# A helical minibinder and the loops and strands of a DUF3168 protein

The starting design is a 68-residue minibinder that rests three helices against the loops and strands of its target, a DUF3168 domain-containing protein from Micrococcaceae. All structures and binding effects here are inferred by computation, not observed in experiments.

Target sequence: MDADLELFLTGFIRSELALIGTPVTQGVFVSNAFPADARPKLVVVMDNGGPSTSIITSQPSVGITVMAGDDPSQGAEAKELARLVKMIVKDSARADPGNPVAAVLNSSGPFRITEEGGQPSYYLTFELAVVGQPFE

Starting binder sequence: MELKEKYEKAMIEYYKQGDDDRAALYAALIIIAEVSENGVDDSENIPYLIEKGKQQYEVFKKYLEENQ

From helix 1, the binder's E8 hydrogen-bonds to the backbone of target I55. Helix 2 sets I30 and I31 against target I56, E34 against target T53, T57 and Q59, and V35 against the target strand at A102 and A103. Helix 3 runs from target P97 to target F135, with the binder's K52 bonding to the backbone of target V101 along the way.

Each variant edits the running best, which is initially this design.

## Helices 2 and 3 against the strands and neighboring loops

The first variant pairs E34T with V35F, and predicted affinity falls. Beforehand, E34 hydrogen-bonds to target T53 and Q59, while V35 lies against target A102 and A103. The variant cannot be placed reliably, so its contacts are unknown. A phenyl ring may be too bulky beside the strand, but either edit could be responsible.

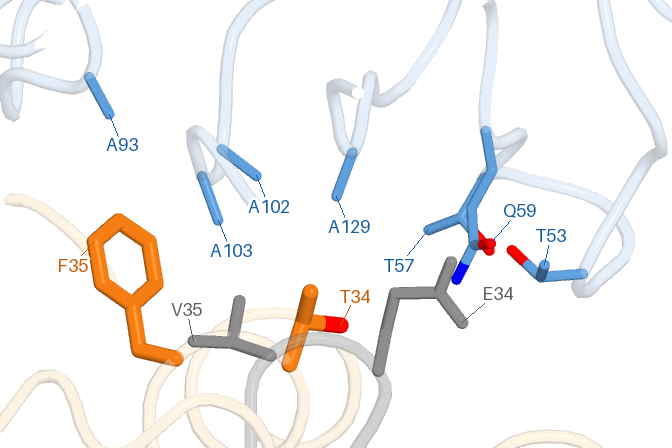
E34T and V35F near target T53, Q59, A102 and A103, with old side chains gray, new ones orange and target residues blue. Each close-up shows one of several predicted models, with close polar atoms joined by dashes; the text goes by what most predictions agree on, which may be fewer bonds.

With V35I and Y63W, the design is a better predicted binder. Isoleucine keeps valine's contacts with target A102 and A103, and its extra carbon may fill the space over these small residues more snugly. On helix 3, Y63 touches target F135, whereas tryptophan finds no consistent partner. Their separate effects are unknown, and both edits enter the running best.

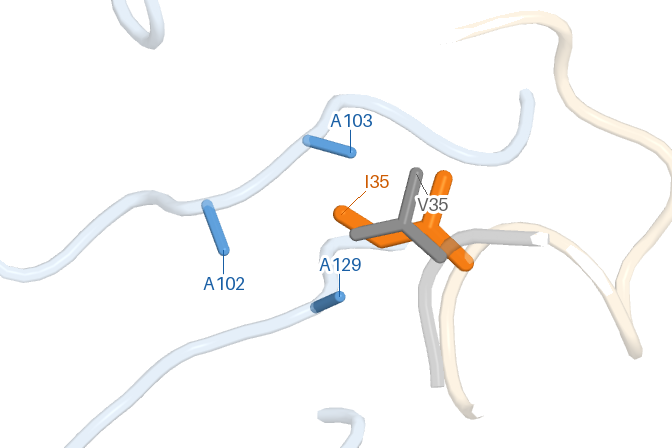
V35I beside target A102, A103 and A129.

Combining E44Y and V59R makes the design less likely to bind, by the model. Both original residues sit on helix 3 at the rim of the interface, E44 grazing target R94 and V59 grazing target Q133. With no dependable placement for the variant, the contacts leave the decline unexplained.

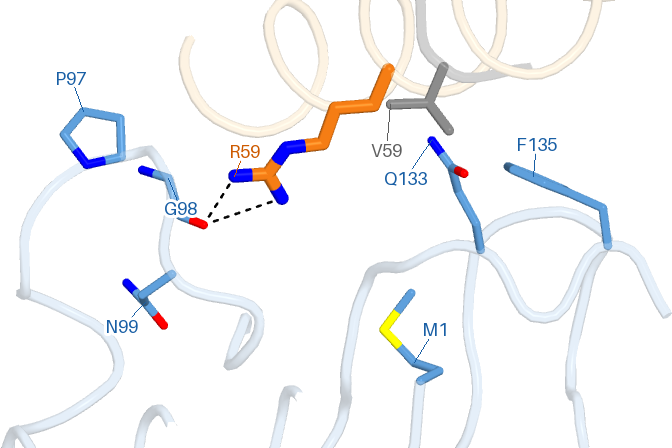
V59R near target M1, Q133 and F135.

The variant with I31E and Q56E is expected to be a much weaker binder. In the running best, I31 nestles against target I56 and V131, while the binder's Q56 touches V131 and hydrogen-bonds to the backbone of target G132. The new arrangement is uncertain, but burying carboxylates among hydrophobic side chains is plausibly costly. Glutamate also lacks glutamine's hydrogen-bond donor.

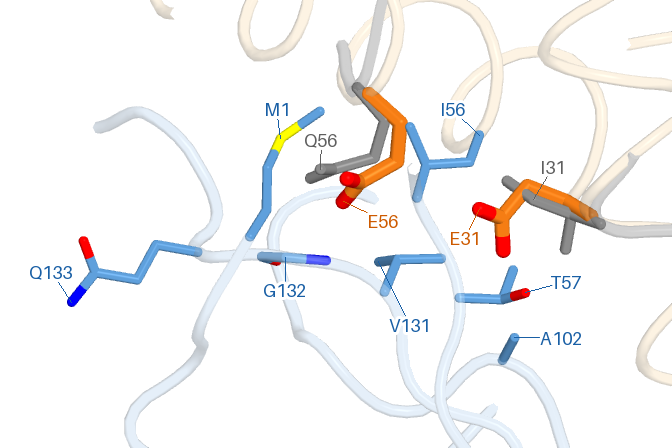
Q56E and I31E, laid onto the earlier design's pose, near target I56, V131 and G132.

I30L with E44A leaves predicted affinity about the same. Leucine preserves the hydrophobic contact with target I56 and also reaches target S54, while alanine gives up a faint touch on target R94. Binder E8, M11 and Q56 gain contacts with the same S54–I56 stretch, to no net benefit, and neither edit is kept.

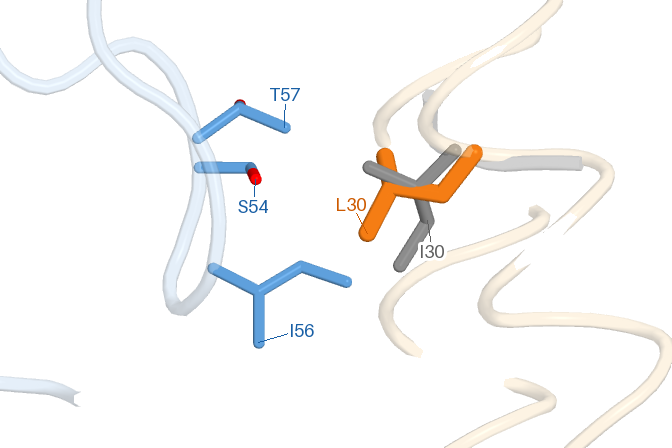
I30L beside target S54, I56 and T57.

After I31V and E51Q, the design is about as likely to bind, by the model. The smaller valine still meets target V131 but no longer reaches target I56, and glutamine rests on target P97 as glutamate does. Other contacts come and go. Position 31 seems to tolerate a smaller hydrophobic residue, though the running best stays as it is.

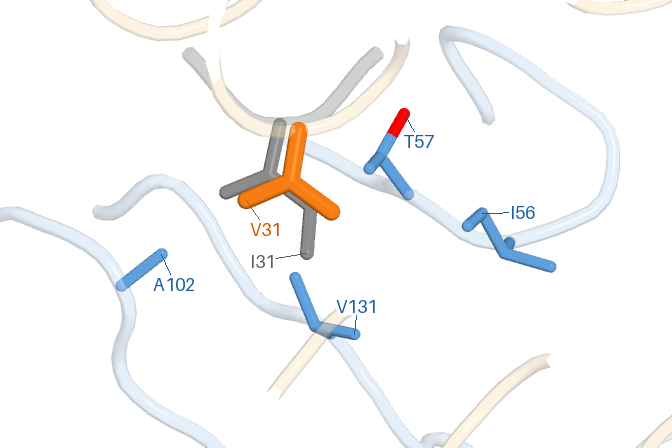
I31V among target I56, T57, A102 and V131.

V59K alone brings no real change in predicted affinity. Where valine skims target Q133, the longer lysine lies against target F135, which binder F60 now touches too. These additions at the rim appear to be worth little, and the edit is set aside.

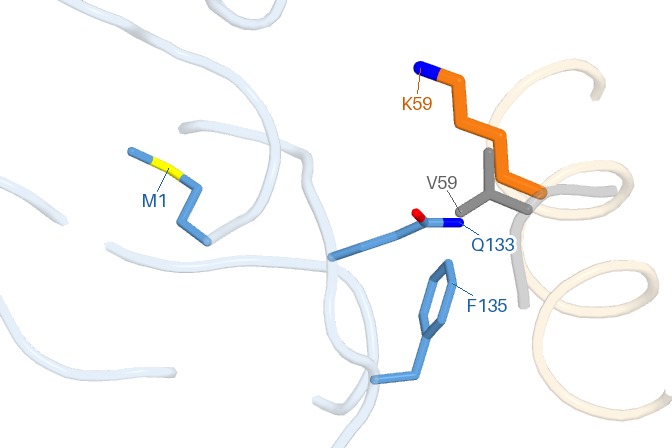
V59K near target M1, Q133 and F135.

## The threonine patch and the loop around target P97

With E34L, predicted affinity rises. Leucine gives up glutamate's hydrogen bonds to target T53 and Q59, stays against T53 and T57, and reaches target A129. The methyl groups of this patch probably suit a nonpolar partner better than a charge that must shed water to bind. The edit joins the running best, even though binder K4 loses its bond to the backbone of target T53 and I31 parts from target I56.

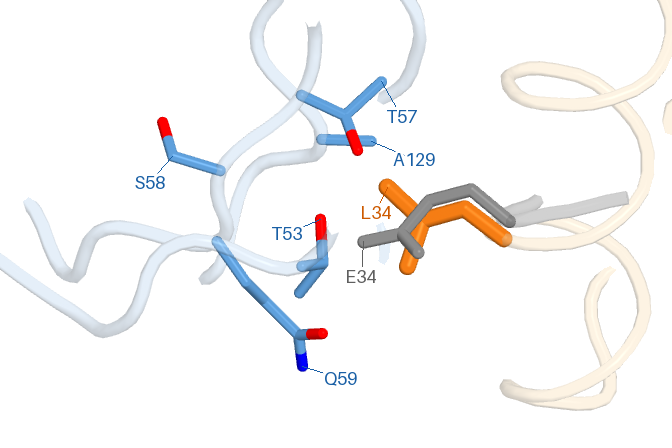
E34L beside target T53, T57, Q59 and A129.

V40E and Y48M together give a far poorer predicted binder. Position 40, in the loop after helix 2, still touches target L105, but now brings a charge to that hydrophobic side chain. On helix 3, Y48 lies against target D96 and P97 and bonds to the D96 backbone; methionine trades all this for contact with target A93. Either change could account for the drop.

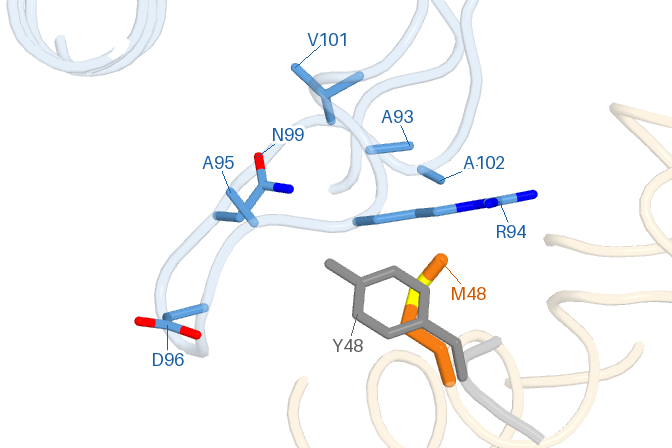
Y48M near target A93, R94, A95 and D96.

Predicted affinity holds steady with I12L. Neither isoleucine nor leucine makes lasting contact with the target from this spot on helix 1, which likely explains why exchanging the two isomers matters so little. The running best keeps I12.

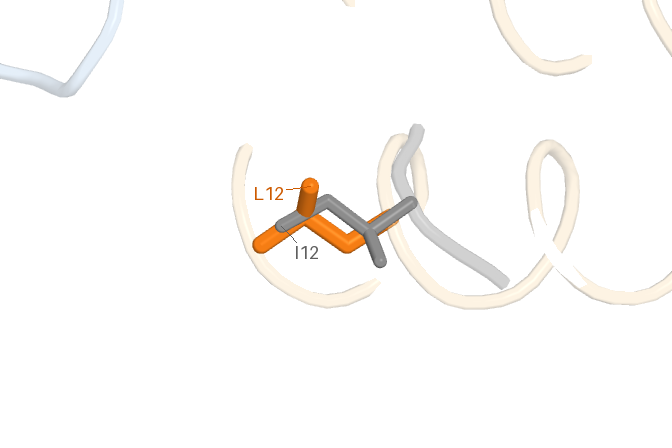
I12L, with no target residue close enough to be drawn.

When Y48K is paired with Q56N, predicted affinity decreases sharply. Lysine bonds to the backbone of target R94 in place of tyrosine's contacts with target D96 and P97, and binder K52 loses its bond to P97. The shorter asparagine stays against target I56 and V131, but its backbone partner switches from target G132 to I56. Both variants that remove Y48 fare badly, hinting that the ring matters, although neither isolates it.

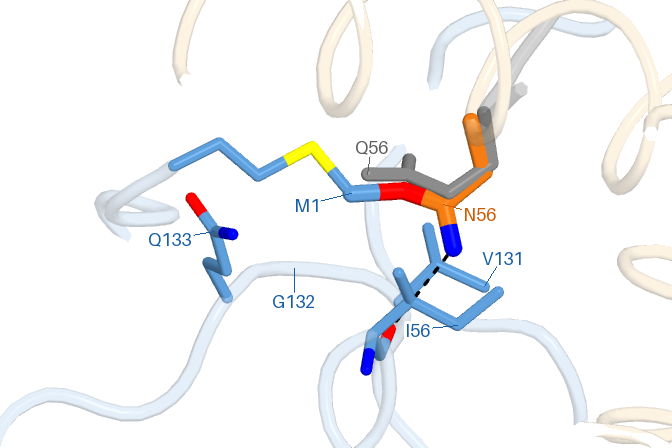
Binder Q56N beside target I56, V131 and G132.

The N38E and Q55F variant is expected to be a weaker binder. At position 38 on helix 2, glutamate keeps contact with target L105 but loses the hydrogen bond to target Q59, and it sits near target E127, which may repel it. On helix 3, Q55 touches target P97 and bonds to the backbone of target G98, while phenylalanine only leans on G98.

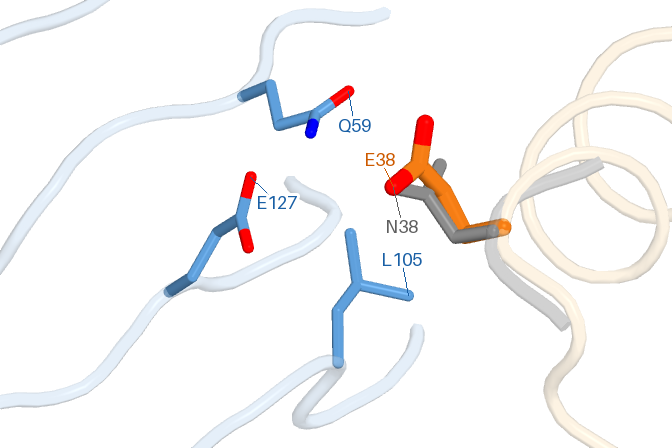
N38E near target Q59, L105 and E127.

A27V plus Q55H leaves the design far less likely to bind, by the model. On helix 2, valine presses on target I56, which alanine only brushes, while binder I30 loses its hold there, perhaps through crowding. Histidine touches target G98 without glutamine's backbone bond or contact with target P97. Both replacements of Q55 share those losses, but each comes with another edit.

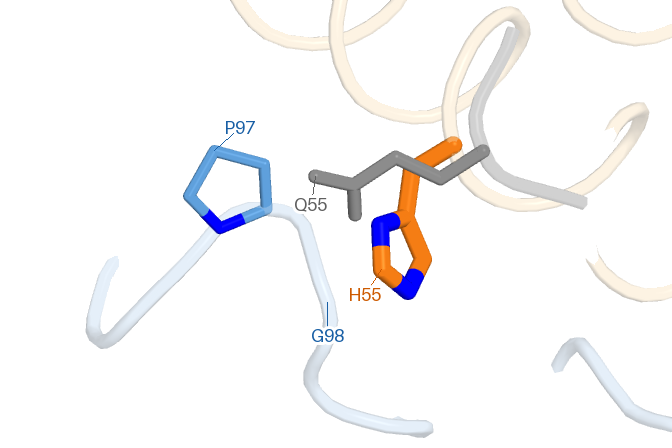
Q55H beside target P97 and G98.

## Helices 3 and 1, from target A102 to the I55 loop

D42E with K52R makes an equally good predicted binder. In the binder's loop, D42 skims target A102 and A103, and glutamate has no regular partner. K52 bonds to the target backbone at P97, N99 and V101; arginine does so at R94, N99 and V101. Either long, positive side chain seems able to serve these backbone oxygens. Neither edit is carried forward.

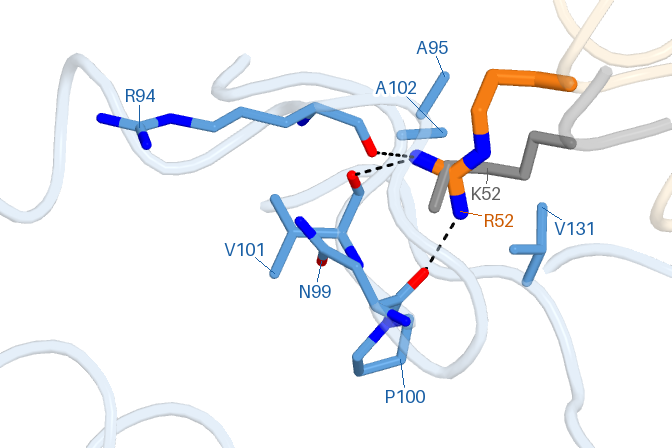
K52R among target R94, A95, N99, V101 and A102.

Predicted affinity is essentially unchanged by N45A and F60L. Position 45 has no persistent target contact before or after, and leucine covers target I55 and I56 as phenylalanine does, suggesting that a ring is optional here. Changes elsewhere, including a new salt bridge from binder D42 to target R94, bring no overall gain, so the running best stands.

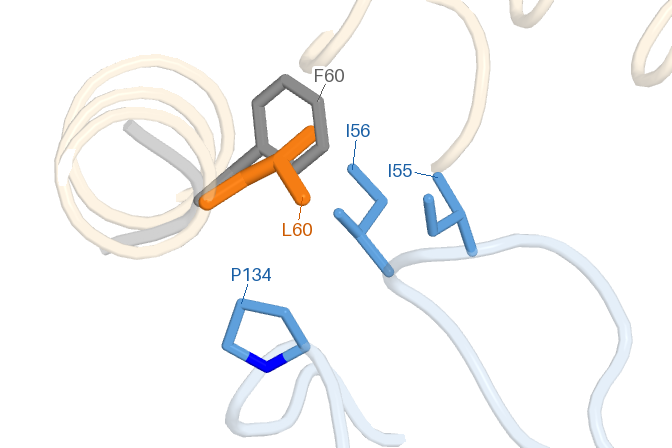
F60L beside target I55, I56 and P134.

With L49G and V59K, predicted affinity increases greatly, and both edits enter the running best. L49 rests on target A102, which glycine hardly reaches. V59 contacts target Q133, while lysine only grazes Q133 and F135. Elsewhere, binder I31 shifts from target V131 to A102, M11 gains target I56 and I30 gains target S54, while L34 leaves target A129 and V40 leaves target L105.

Since V59K alone makes little difference in an earlier background, the gain probably involves L49G, by itself or in combination. Removing leucine's bulk may let the helices settle differently, although the contacts at the edited positions do not explain so large an effect.

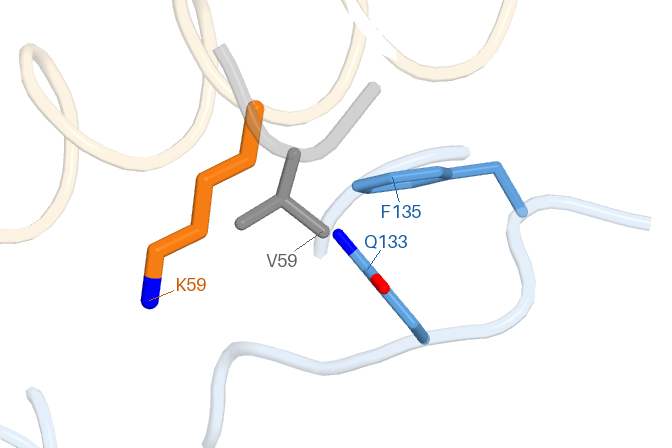
V59K beside target Q133 and F135.

K4W yields a poorer predicted binder. On helix 1, lysine touches target T53, and tryptophan covers both T53 and S54. Binder K52 also gains bonds to the backbone of target A93 and V101. These added contacts do not account for the decline, though a large ring may be ill suited to this polar edge.

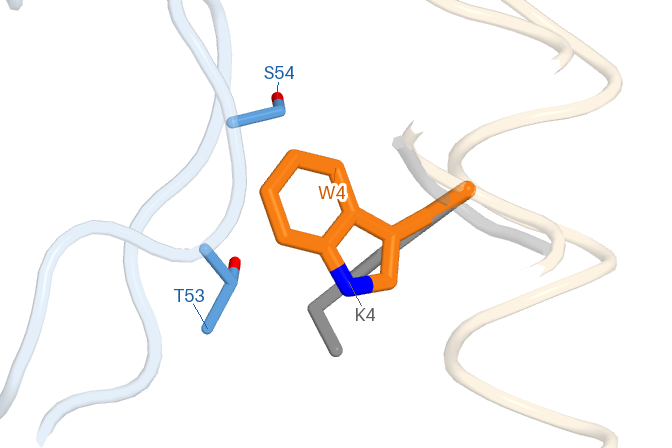
K4W near target T53 and S54.

The variant carrying E8F and F60H is expected to be a far weaker binder. In the running best, E8 bonds to the backbone of target I55, and F60 covers target I55, I56 and F135. No trustworthy arrangement emerges for the variant. Phenylalanine's side chain cannot make that bond and histidine is more polar than the ring it replaces, so both edits may disturb the same target loop.

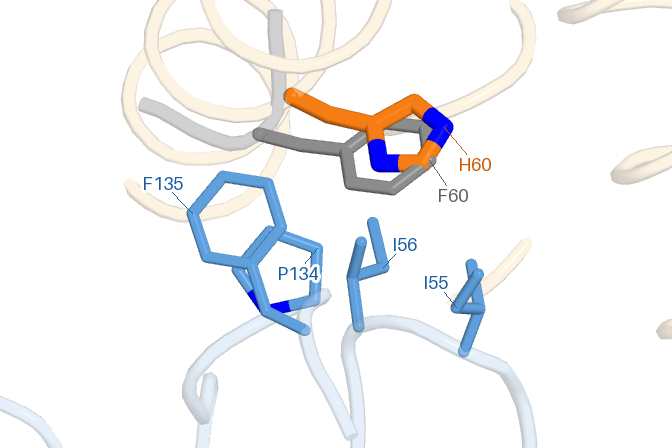
F60H among target I55, I56, P134 and F135.

## The interface as a whole

The best design overall carries E34L, V35I, L49G, V59K and Y63W. It is a far better predicted binder than the start, with a confidently modelled interface.

Final binder sequence: MELKEKYEKAMIEYYKQGDDDRAALYAALIIIALISENGVDDSENIPYGIEKGKQQYEKFKKWLEENQ

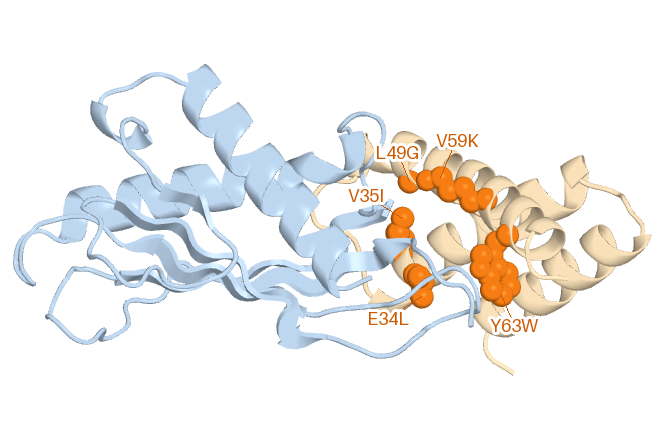
The whole final complex, with the target pale blue, the binder pale orange and side chains that differ from the start as orange spheres.

The predictions favor hydrophobic cover over target I55 and I56, supplied by binder M11, I30 and F60, and over target A102 and A103, supplied by I31 and I35. Modest nonpolar swaps are tolerated at binder positions 30, 31 and 60. The clearest single lesson is leucine over glutamate at position 34, facing target T53 and T57. Glycine at binder position 49 is favored too, at least alongside K59.

Around that core, the favored design bonds to the target's backbone: binder E8 to I55, K52 to N99 and Q56 to G132, with arginine an apparent alternative at 52. Binder N38 bonds to target Q59, N45 to target D91, and the untested D41 to target V104 and S107, while Y48 now lies against target A93 and R94.

The predictions discourage tryptophan at binder position 4. More tentatively, because the evidence comes from paired edits, they argue against acidic residues facing target I56, V131, L105 or E127, and against replacing binder E8, Y48, Q55 or Q56. They favor side chains matched to the local chemistry over those that simply touch more of the target.